The site on this target, a DUF1902 domain-containing protein from an Anaerolineae bacterium, posed a mixed chemical problem. Greasy helical side chains lay beside glutamates and a loop rich in polar groups, so a binder had to cover hydrocarbon while still providing partners for charges and hydrogen bonds.

The target sequence was: MQSTDNGDRQQASSFPITITWETAAPVKLDYGQFHAAGNAMPQVRSFRRLSEVGELDDQLAHVRAAITAALEQILTGMQPTRAQLDEFPDEIASATLVAANARLSVTGVVLLDLTIETLSARA

The starting binder was a 117-residue nanobody, numbered here sequentially and not by an antibody scheme: EVQLVESGGGLVQTGGSLRLSCTASGSISNFFSIGWYRQVPGTQYELVAGIFSSGVTKYEDSVKGRFTISRDNAKNTLYLQMNSLKPEDTGMYYCAGKLKGRDPASWGQGTQVTVSS

Co-folded model of the target and the binder:
Amino acid sequence: MQSTDNGDRQQASSFPITITWETAAPVKLDYGQFHAAGNAMPQVRSFRRLSEVGELDDQLAHVRAAITAALEQILTGMQPTRAQLDEFPDEIASATLVAANARLSVTGVVLLDLTIETLSARA
Amino acid sequence: EVQLVESGGGLVQTGGSLRLSCTASGSISNFFSIGWYRQVPGTQYELVAGIFSSGVTKYEDSVKGRFTISRDNAKNTLYLQMNSLKPEDTGMYYCAGKLKGRDPASWGQGTQVTVSS
């Protein structure tokens, strides 16, 4: 039985228009630890560079890791209280989007949008 | 405790310009967010323009394209450049911000902006 390389057949048509992301470990702030989750809208700008990341699962994991690292960077720098997080979710998402795209700049993917759907305390 | 002191308000004709300044007693980089709020007597405060420590800015829709917020960290000063002023921009303008990791906002005393027809 001839095996086909599914990575090549899926590259252009299978990269999602919208992805979900979530923090794997709590984001530690001065006032507690938080779980965050949301969505993003990736756009492939270079299939060659993206293929250097690996297969689709590796590519998605890489994009998600860039988002969560960017969120941690932004929250660590801004040091928001819980009330500040609740008051300005869009501004935190906007800052995270910029930082995530900086981390993705050589991978052939850009994020067109990023939303934070959940930002909750964790035990 | 950080003190905020506004200046630059005044009376100006419709279509004119003003530049508001807000000087902080401490480092302006210690703010999570800092911005300009305005109030017409008998109304609630509304955010006019803000800047977050991340560099993200936010503007009320009615002032976009006319007002510009900026900061000079070396001078611990926040600015609001107000162009193409309209009578509806009349109000008391306050510099206010929240420090990183602190909930209570710090508020200045306010500076009056009056735009005549």

All structures and outcomes came from computation, and none was measured in an experiment.

In the starting model, the binder's CDR1 and CDR2 covered the target's Met78 and Phe88 and reached along the helix bearing Glu91. CDR3 made mostly polar contacts, from target Gly77 to Glu87. Each mutant was built on the best design so far, the incumbent, and compared with it. Every mutation was in the binder, and the contact partners named belong to the target.

The first mutant changed glycine 101 to arginine in CDR3. The glycine's backbone had hydrogen-bonded to Tyr31 and to the backbone of Gln79. In silico, affinity fell far below the incumbent's. No reliable binding pose emerged, so new contacts could not be read. Such a close approach between backbones may have left no room for a side chain.

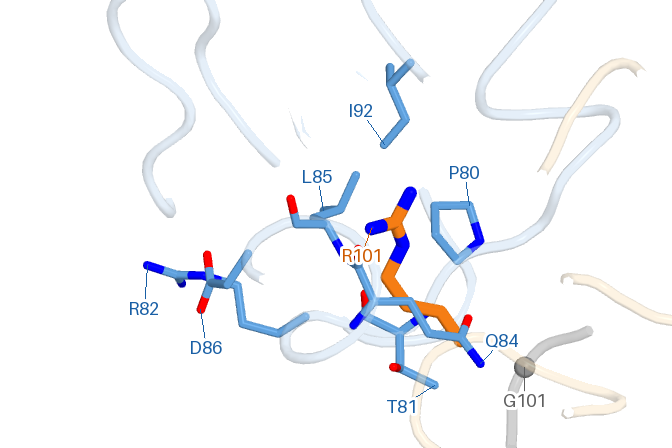
Glycine 101 to arginine, overlaid on the incumbent's pose near target Pro80, Thr81 and Gln84, with the old side chain gray, the new one orange and target residues blue. In every panel, a dashed line is a polar contact in that particular model; some don't hold up in repeat predictions, and the text doesn't count them.

In CDR2, the next mutant took lysine 58 to arginine. The lysine had formed a salt bridge with Glu91. With this mutation introduced, predicted binding stayed about the same. Arginine kept the bridge and also lay against the glutamate, which suggested that either long cation could serve. The incumbent kept its lysine.

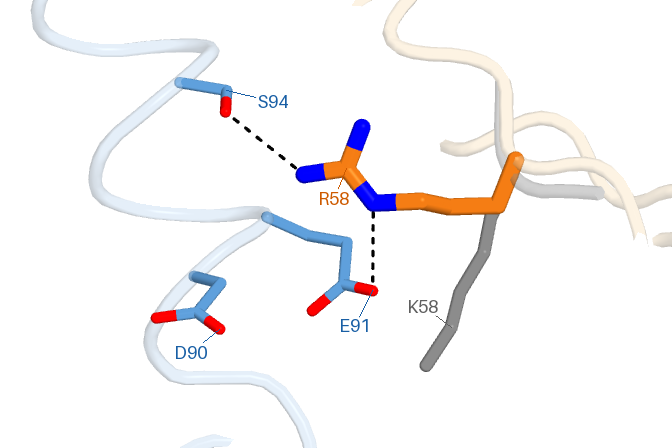
Lysine 58 to arginine, with target Asp90, Glu91 and Ser94.

Valine 56 to proline in CDR2 was paired with leucine 99 to lysine in CDR3. The valine had rested against Glu91, Ser94 and Ala95, and the leucine's backbone had hydrogen-bonded to Gln84. With both changes, the binder's predicted engagement was impaired. Its placement became uncertain. Proline could have distorted CDR2, or the added charge could have unsettled CDR3, but the two effects were not separated.

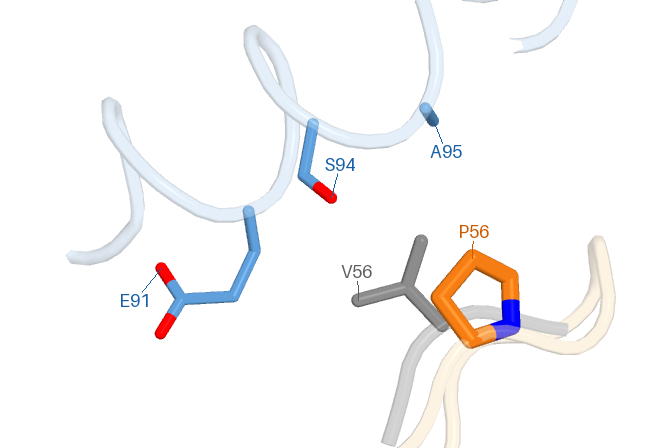
Valine 56 to proline, overlaid on the incumbent's pose beside target Glu91, Ser94 and Ala95.

Another mutant changed lysine 100 to tryptophan. This CDR3 lysine had lain along Met78 and hydrogen-bonded to the backbone of Gly77. Predicted affinity sank far below the incumbent's, and the complex could not be modelled with confidence. A rigid indole probably could not imitate a flexible chain that delivers an amine to a backbone carbonyl.

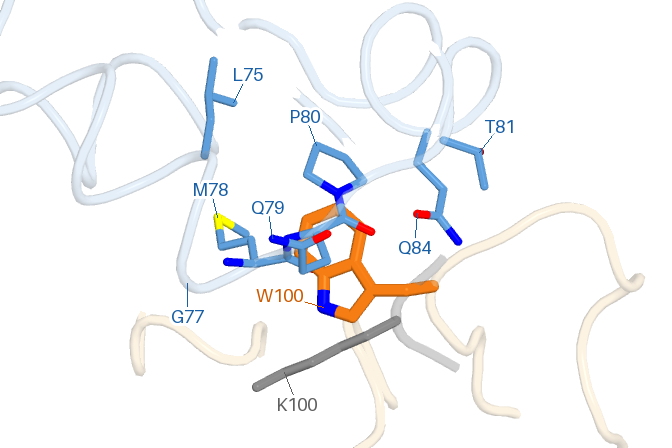
Lysine 100 to tryptophan, overlaid on the incumbent's pose near target Gly77, Met78 and Gln79.

Serine 54 to threonine in CDR2 came together with arginine 102 to threonine in CDR3. The serine had touched Met78, and the arginine had bonded to Gln84 through its backbone. In silico, affinity improved, and this mutant became the incumbent. Thr54 reached Ile74 and Ala95 as well as Met78, Thr102 kept the backbone bond, and the binder's Val56 lost touch with Ser94. Threonine's extra methyl plausibly filled a small hydrophobic recess, although neither mutation was tested alone.

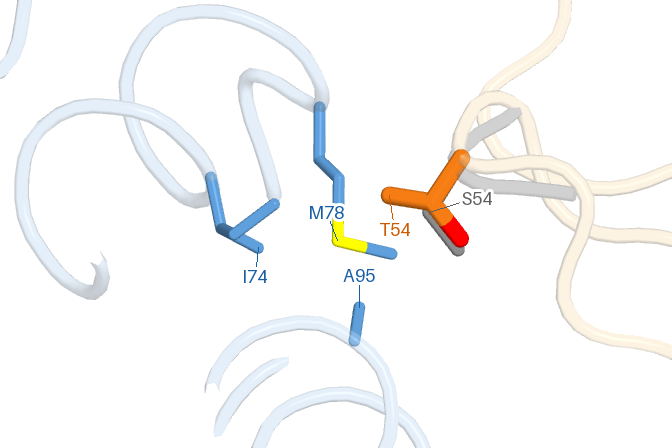
Serine 54 to threonine, with target Ile74, Met78 and Ala95.

Within CDR3, lysine 98 to serine was combined with glycine 101 to isoleucine. The lysine, initially salt-bridged to Glu87, now only grazed it and Gln84, while the glycine still paired with the backbone of Gln79. With these mutations introduced, predicted binding weakened sharply. No dependable pose remained. Crowding at position 101 would agree with the arginine result, but the loss of Lys98 could also have contributed.

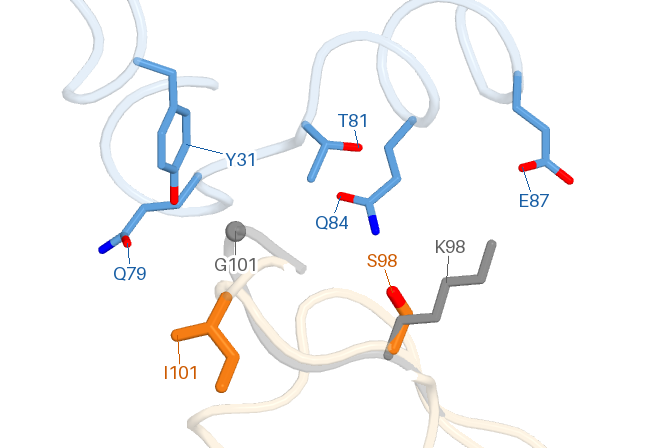
Glycine 101 to isoleucine and lysine 98 to serine, overlaid on the incumbent's pose near target Tyr31, Gln79, Gln84 and Glu87.

In CDR1, a mutant took phenylalanine 32 to tryptophan. The phenyl ring had nestled among Met78, Pro80, Gln84 and Phe88. On taking the indole, the binder was predicted to engage far less well. The model could not settle on a placement, perhaps because the larger ring system exceeded the space between those residues.

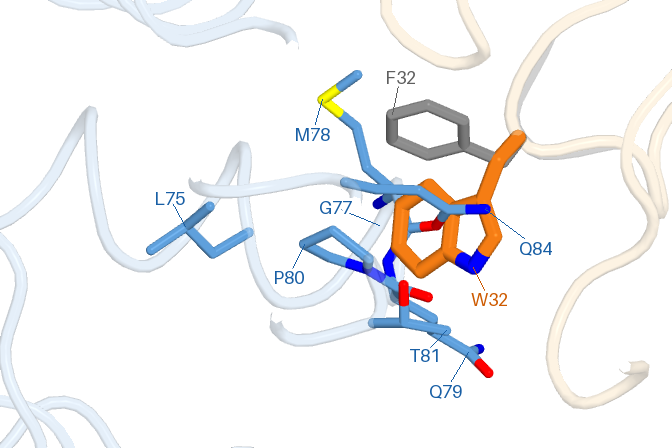
Phenylalanine 32 to tryptophan, overlaid on the incumbent's pose near target Met78, Pro80 and Gln84.

Next came aspartate 103 to tyrosine in CDR3. The aspartate had sat against Thr81 and hydrogen-bonded to it. Affinity was predicted to drop far below the incumbent's, with no trustworthy pose to inspect. A compact carboxylate probably suited that short-range bond, whereas tyrosine carries its hydroxyl at the far end of a bulky ring.

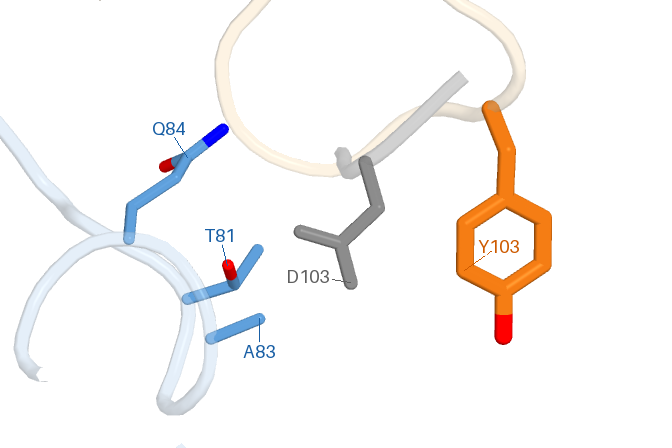
Aspartate 103 to tyrosine, overlaid on the incumbent's pose beside target Thr81, Ala83 and Gln84.

Phenylalanine 32 to tyrosine added a hydroxyl to the ring held by Met78, Pro80, Gln84 and Phe88. In silico, affinity declined steeply. The binding geometry was left unresolved. The pocket may have offered neither room for the extra oxygen nor a partner to compensate for burying it.

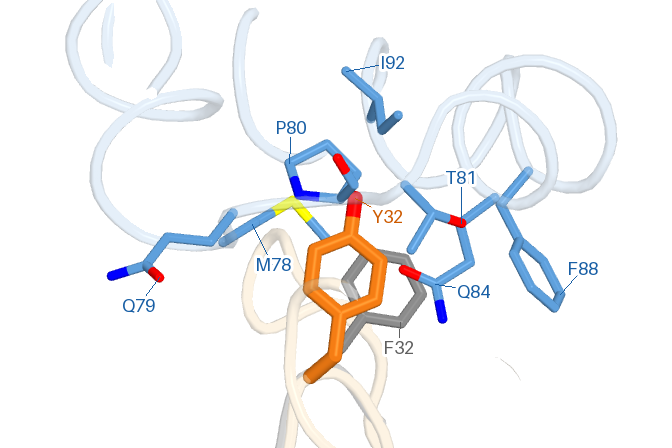
Phenylalanine 32 to tyrosine, overlaid on the incumbent's pose among target Met78, Pro80, Gln84 and Phe88.

A CDR2 mutant changed phenylalanine 52 to lysine. The ring had covered Met78 and Phe88 and touched Glu91. With lysine introduced, predicted binding became much weaker, and no convincing complex formed in the model. Any attraction to Glu91 was apparently outweighed by losing the aromatic cover and placing a charge beside nonpolar residues.

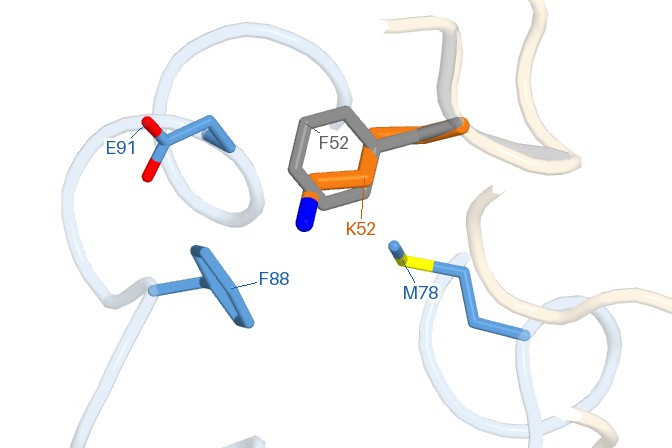
Phenylalanine 52 to lysine, overlaid on the incumbent's pose beside target Met78, Phe88 and Glu91.

Threonine 54 to asparagine altered the CDR2 residue seated against Ile74, Met78 and Ala95. The binder's predicted engagement was severely impaired, and its pose was uncertain. Serine had been accommodated here, so polarity alone seemed an incomplete explanation. The amide was probably both too large and too polar for this recess.

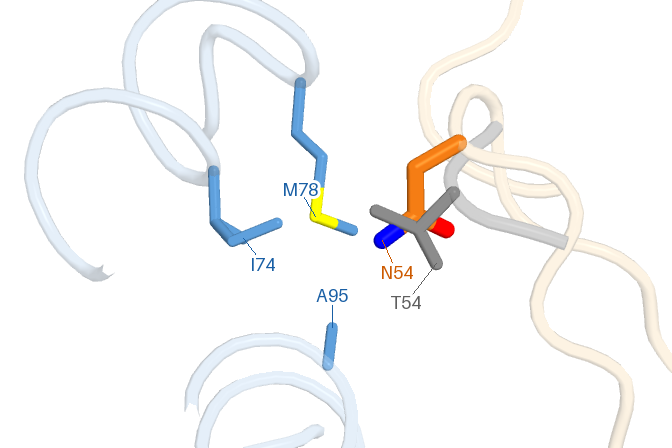
Threonine 54 to asparagine, with target Ile74, Met78 and Ala95.

In CDR3, threonine 102 to serine removed a methyl from a residue whose backbone bonded to Gln84. Predicted affinity stayed level with the incumbent's, and the threonine was retained. Serine made the same backbone bond, as arginine had originally. The side chain therefore seemed to matter little, which pointed toward Thr54 as the source of the earlier gain without proving it.

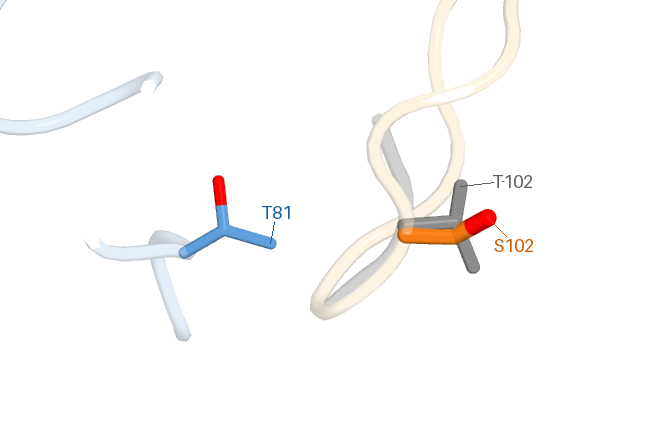
Threonine 102 to serine, with target Thr81.

Phenylalanine 32 to glutamine put a flexible amide in place of the ring among Met78, Pro80, Gln84 and Phe88. In silico, affinity declined far below the incumbent's. No credible pose was obtained. Since both larger aromatics had also fared badly, the pocket appeared to select for phenylalanine's shape as well as its nonpolar character.

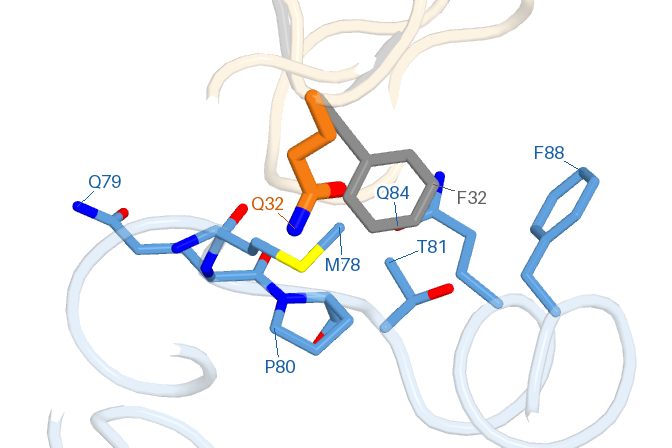
Phenylalanine 32 to glutamine, overlaid on the incumbent's pose among target Met78, Pro80, Gln84 and Phe88.

One mutant joined phenylalanine 52 to lysine with threonine 54 to leucine. The phenylalanine had touched Met78, Phe88 and Glu91, and the threonine Ile74, Met78 and Ala95. With both introduced, modelled binding weakened greatly and the pose was indeterminate. Lys52 alone had produced a large loss, so this showed only that leucine did not rescue it.

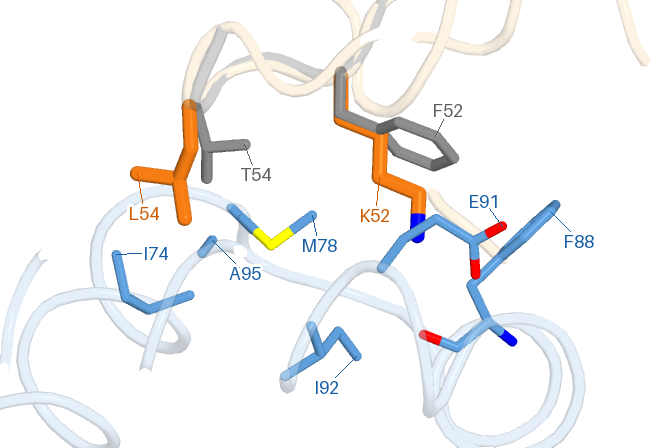
Threonine 54 to leucine and phenylalanine 52 to lysine, overlaid on the incumbent's pose near target Ile74, Met78, Phe88 and Ala95.

Valine 56 to phenylalanine was then paired with lysine 100 to serine. In the incumbent, the valine lay against Glu91 and Ala95, and the lysine ran beside Gln79 while bonding to the backbone of Gly77. Taking on both left the binder's predicted engagement badly impaired, with no secure placement. The ring may have crowded the helix, and serine was probably too short to reach Gly77. Either could have accounted for the loss.

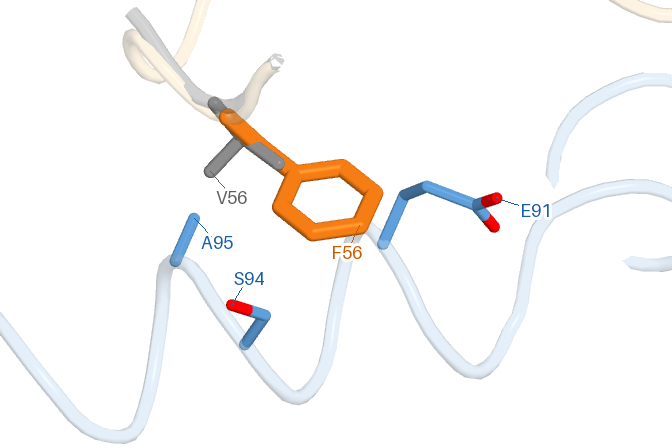
Valine 56 to phenylalanine, overlaid on the incumbent's pose beside target Glu91, Ser94 and Ala95.

Threonine 54 to phenylalanine replaced the small residue facing Ile74, Met78 and Ala95 with an aromatic one. Predicted affinity sank far below the incumbent's. The model gave no reliable arrangement of the two proteins. Hydrophobicity was evidently insufficient, and a size limit best fitted the series, in which only serine and threonine had been accommodated.

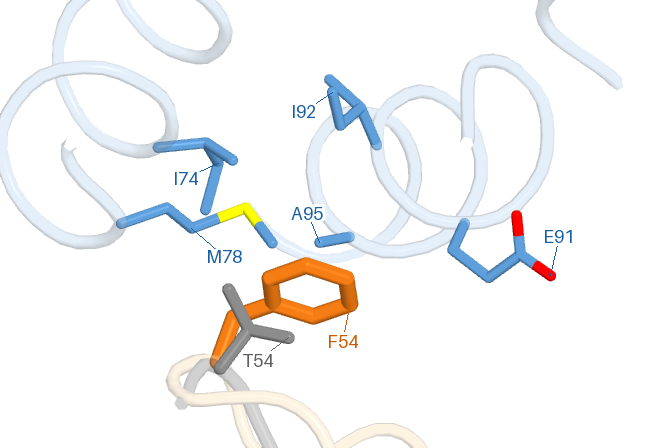
Threonine 54 to phenylalanine, overlaid on the incumbent's pose near target Ile74, Met78 and Ala95.

Phenylalanine 52 to tyrosine came with glycine 101 to serine. The ring had contacted Met78, Phe88 and Glu91, and the glycine had bonded backbone to backbone with Gln79. In silico, affinity declined heavily, and the docking became unreliable. Every mutant lacking Gly101 had now fared badly, which was consistent with a need for glycine's small size or backbone freedom. The added hydroxyl at position 52 could not be judged separately.

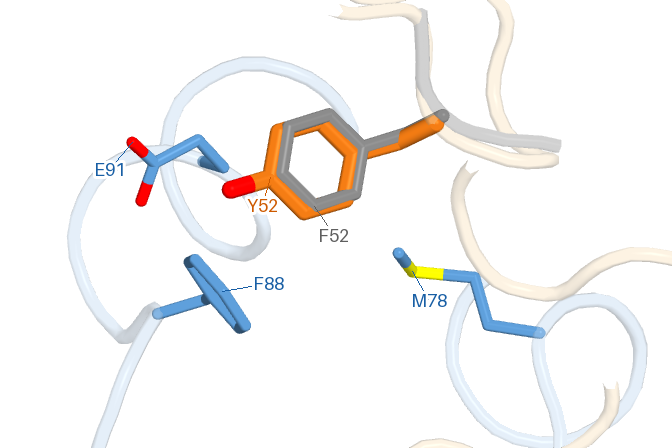
Phenylalanine 52 to tyrosine, overlaid on the incumbent's pose beside target Met78, Phe88 and Glu91.

In CDR1, serine 33 to leucine changed a residue that had made no consistent contact with the target. With leucine introduced, predicted binding improved, and the mutant became the incumbent. Leu33 reached Phe88, which the binder's Phe32 and Phe52 already touched. It probably extended the nonpolar cover over that ring without displacing an existing interaction.

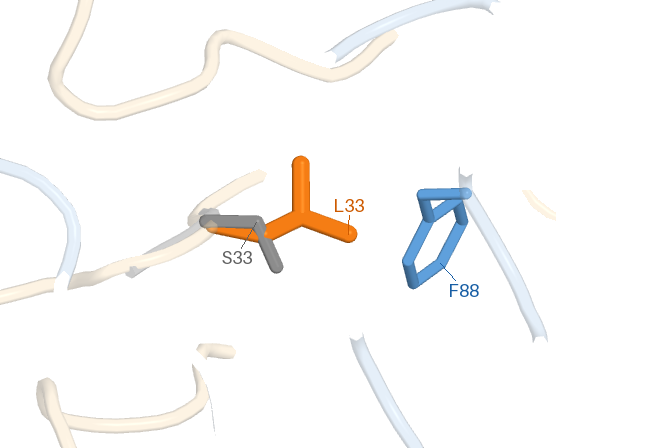
Serine 33 to leucine, with target Phe88.

Alanine 105 to leucine, in CDR3, likewise changed a residue with no lasting target contact. On taking it, the binder was predicted to engage better, and this mutant became the incumbent. Leu105 also stayed clear of the target, but the binder's Asp103 gained a hydrogen bond to Gln84. An indirect effect on the loop's conformation was possible, although the leucine's own contacts did not explain the gain.

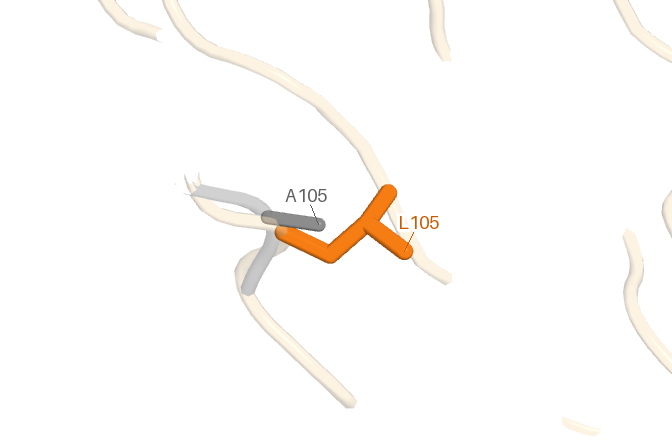
Alanine 105 to leucine, with no target residue near enough to be drawn.

That incumbent was the best design overall, carrying serine 33 to leucine, serine 54 to threonine, arginine 102 to threonine and alanine 105 to leucine. Its predicted binding was far better than the starting design's, although the modelled interface was only moderately confident.

Its sequence was: EVQLVESGGGLVQTGGSLRLSCTASGSISNFFLIGWYRQVPGTQYELVAGIFSTGVTKYEDSVKGRFTISRDNAKNTLYLQMNSLKPEDTGMYYCAGKLKGTDPLSWGQGTQVTVSS

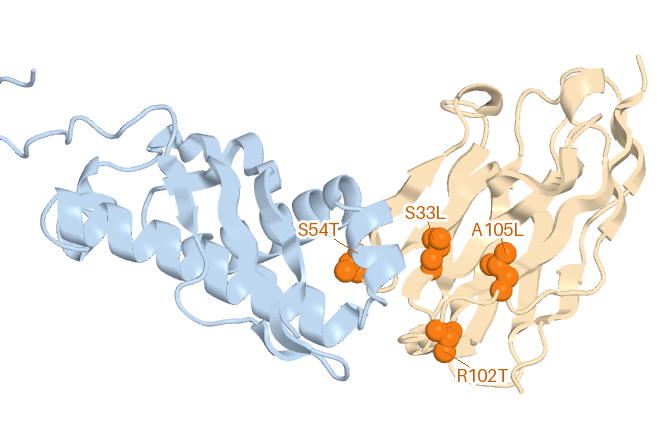
The whole final complex, with the target pale blue, the binder pale orange and the side chains that differ from the start as orange spheres.

Overall, the predictions favored closely fitted nonpolar cover over the target's Met78 and Phe88. That meant phenylalanine at binder positions 32 and 52, with a small threonine at 54 facing Ile74 and Ala95. Valine remained at 56 against the helix, though it was never varied alone. Leucine was preferred to serine at 33 and to alanine at 105, but neither leucine was among the final model's steady contacts, so the link between Leu33 and Phe88 remained tentative.

Around that core, the predictions favored lysine or arginine at binder position 58 for the target's Glu91, lysine at 100 for the backbone of Gly77, glycine at 101 for the backbone of Gln79, and aspartate at 103 for Thr81 and Gln84. Position 102 bonded through its backbone and appeared tolerant. The changes to avoid were a larger or more polar residue at 32, a positive charge at 52, anything bigger than threonine at 54, bulky aromatics at 100 or 103, and probably any side chain at 101.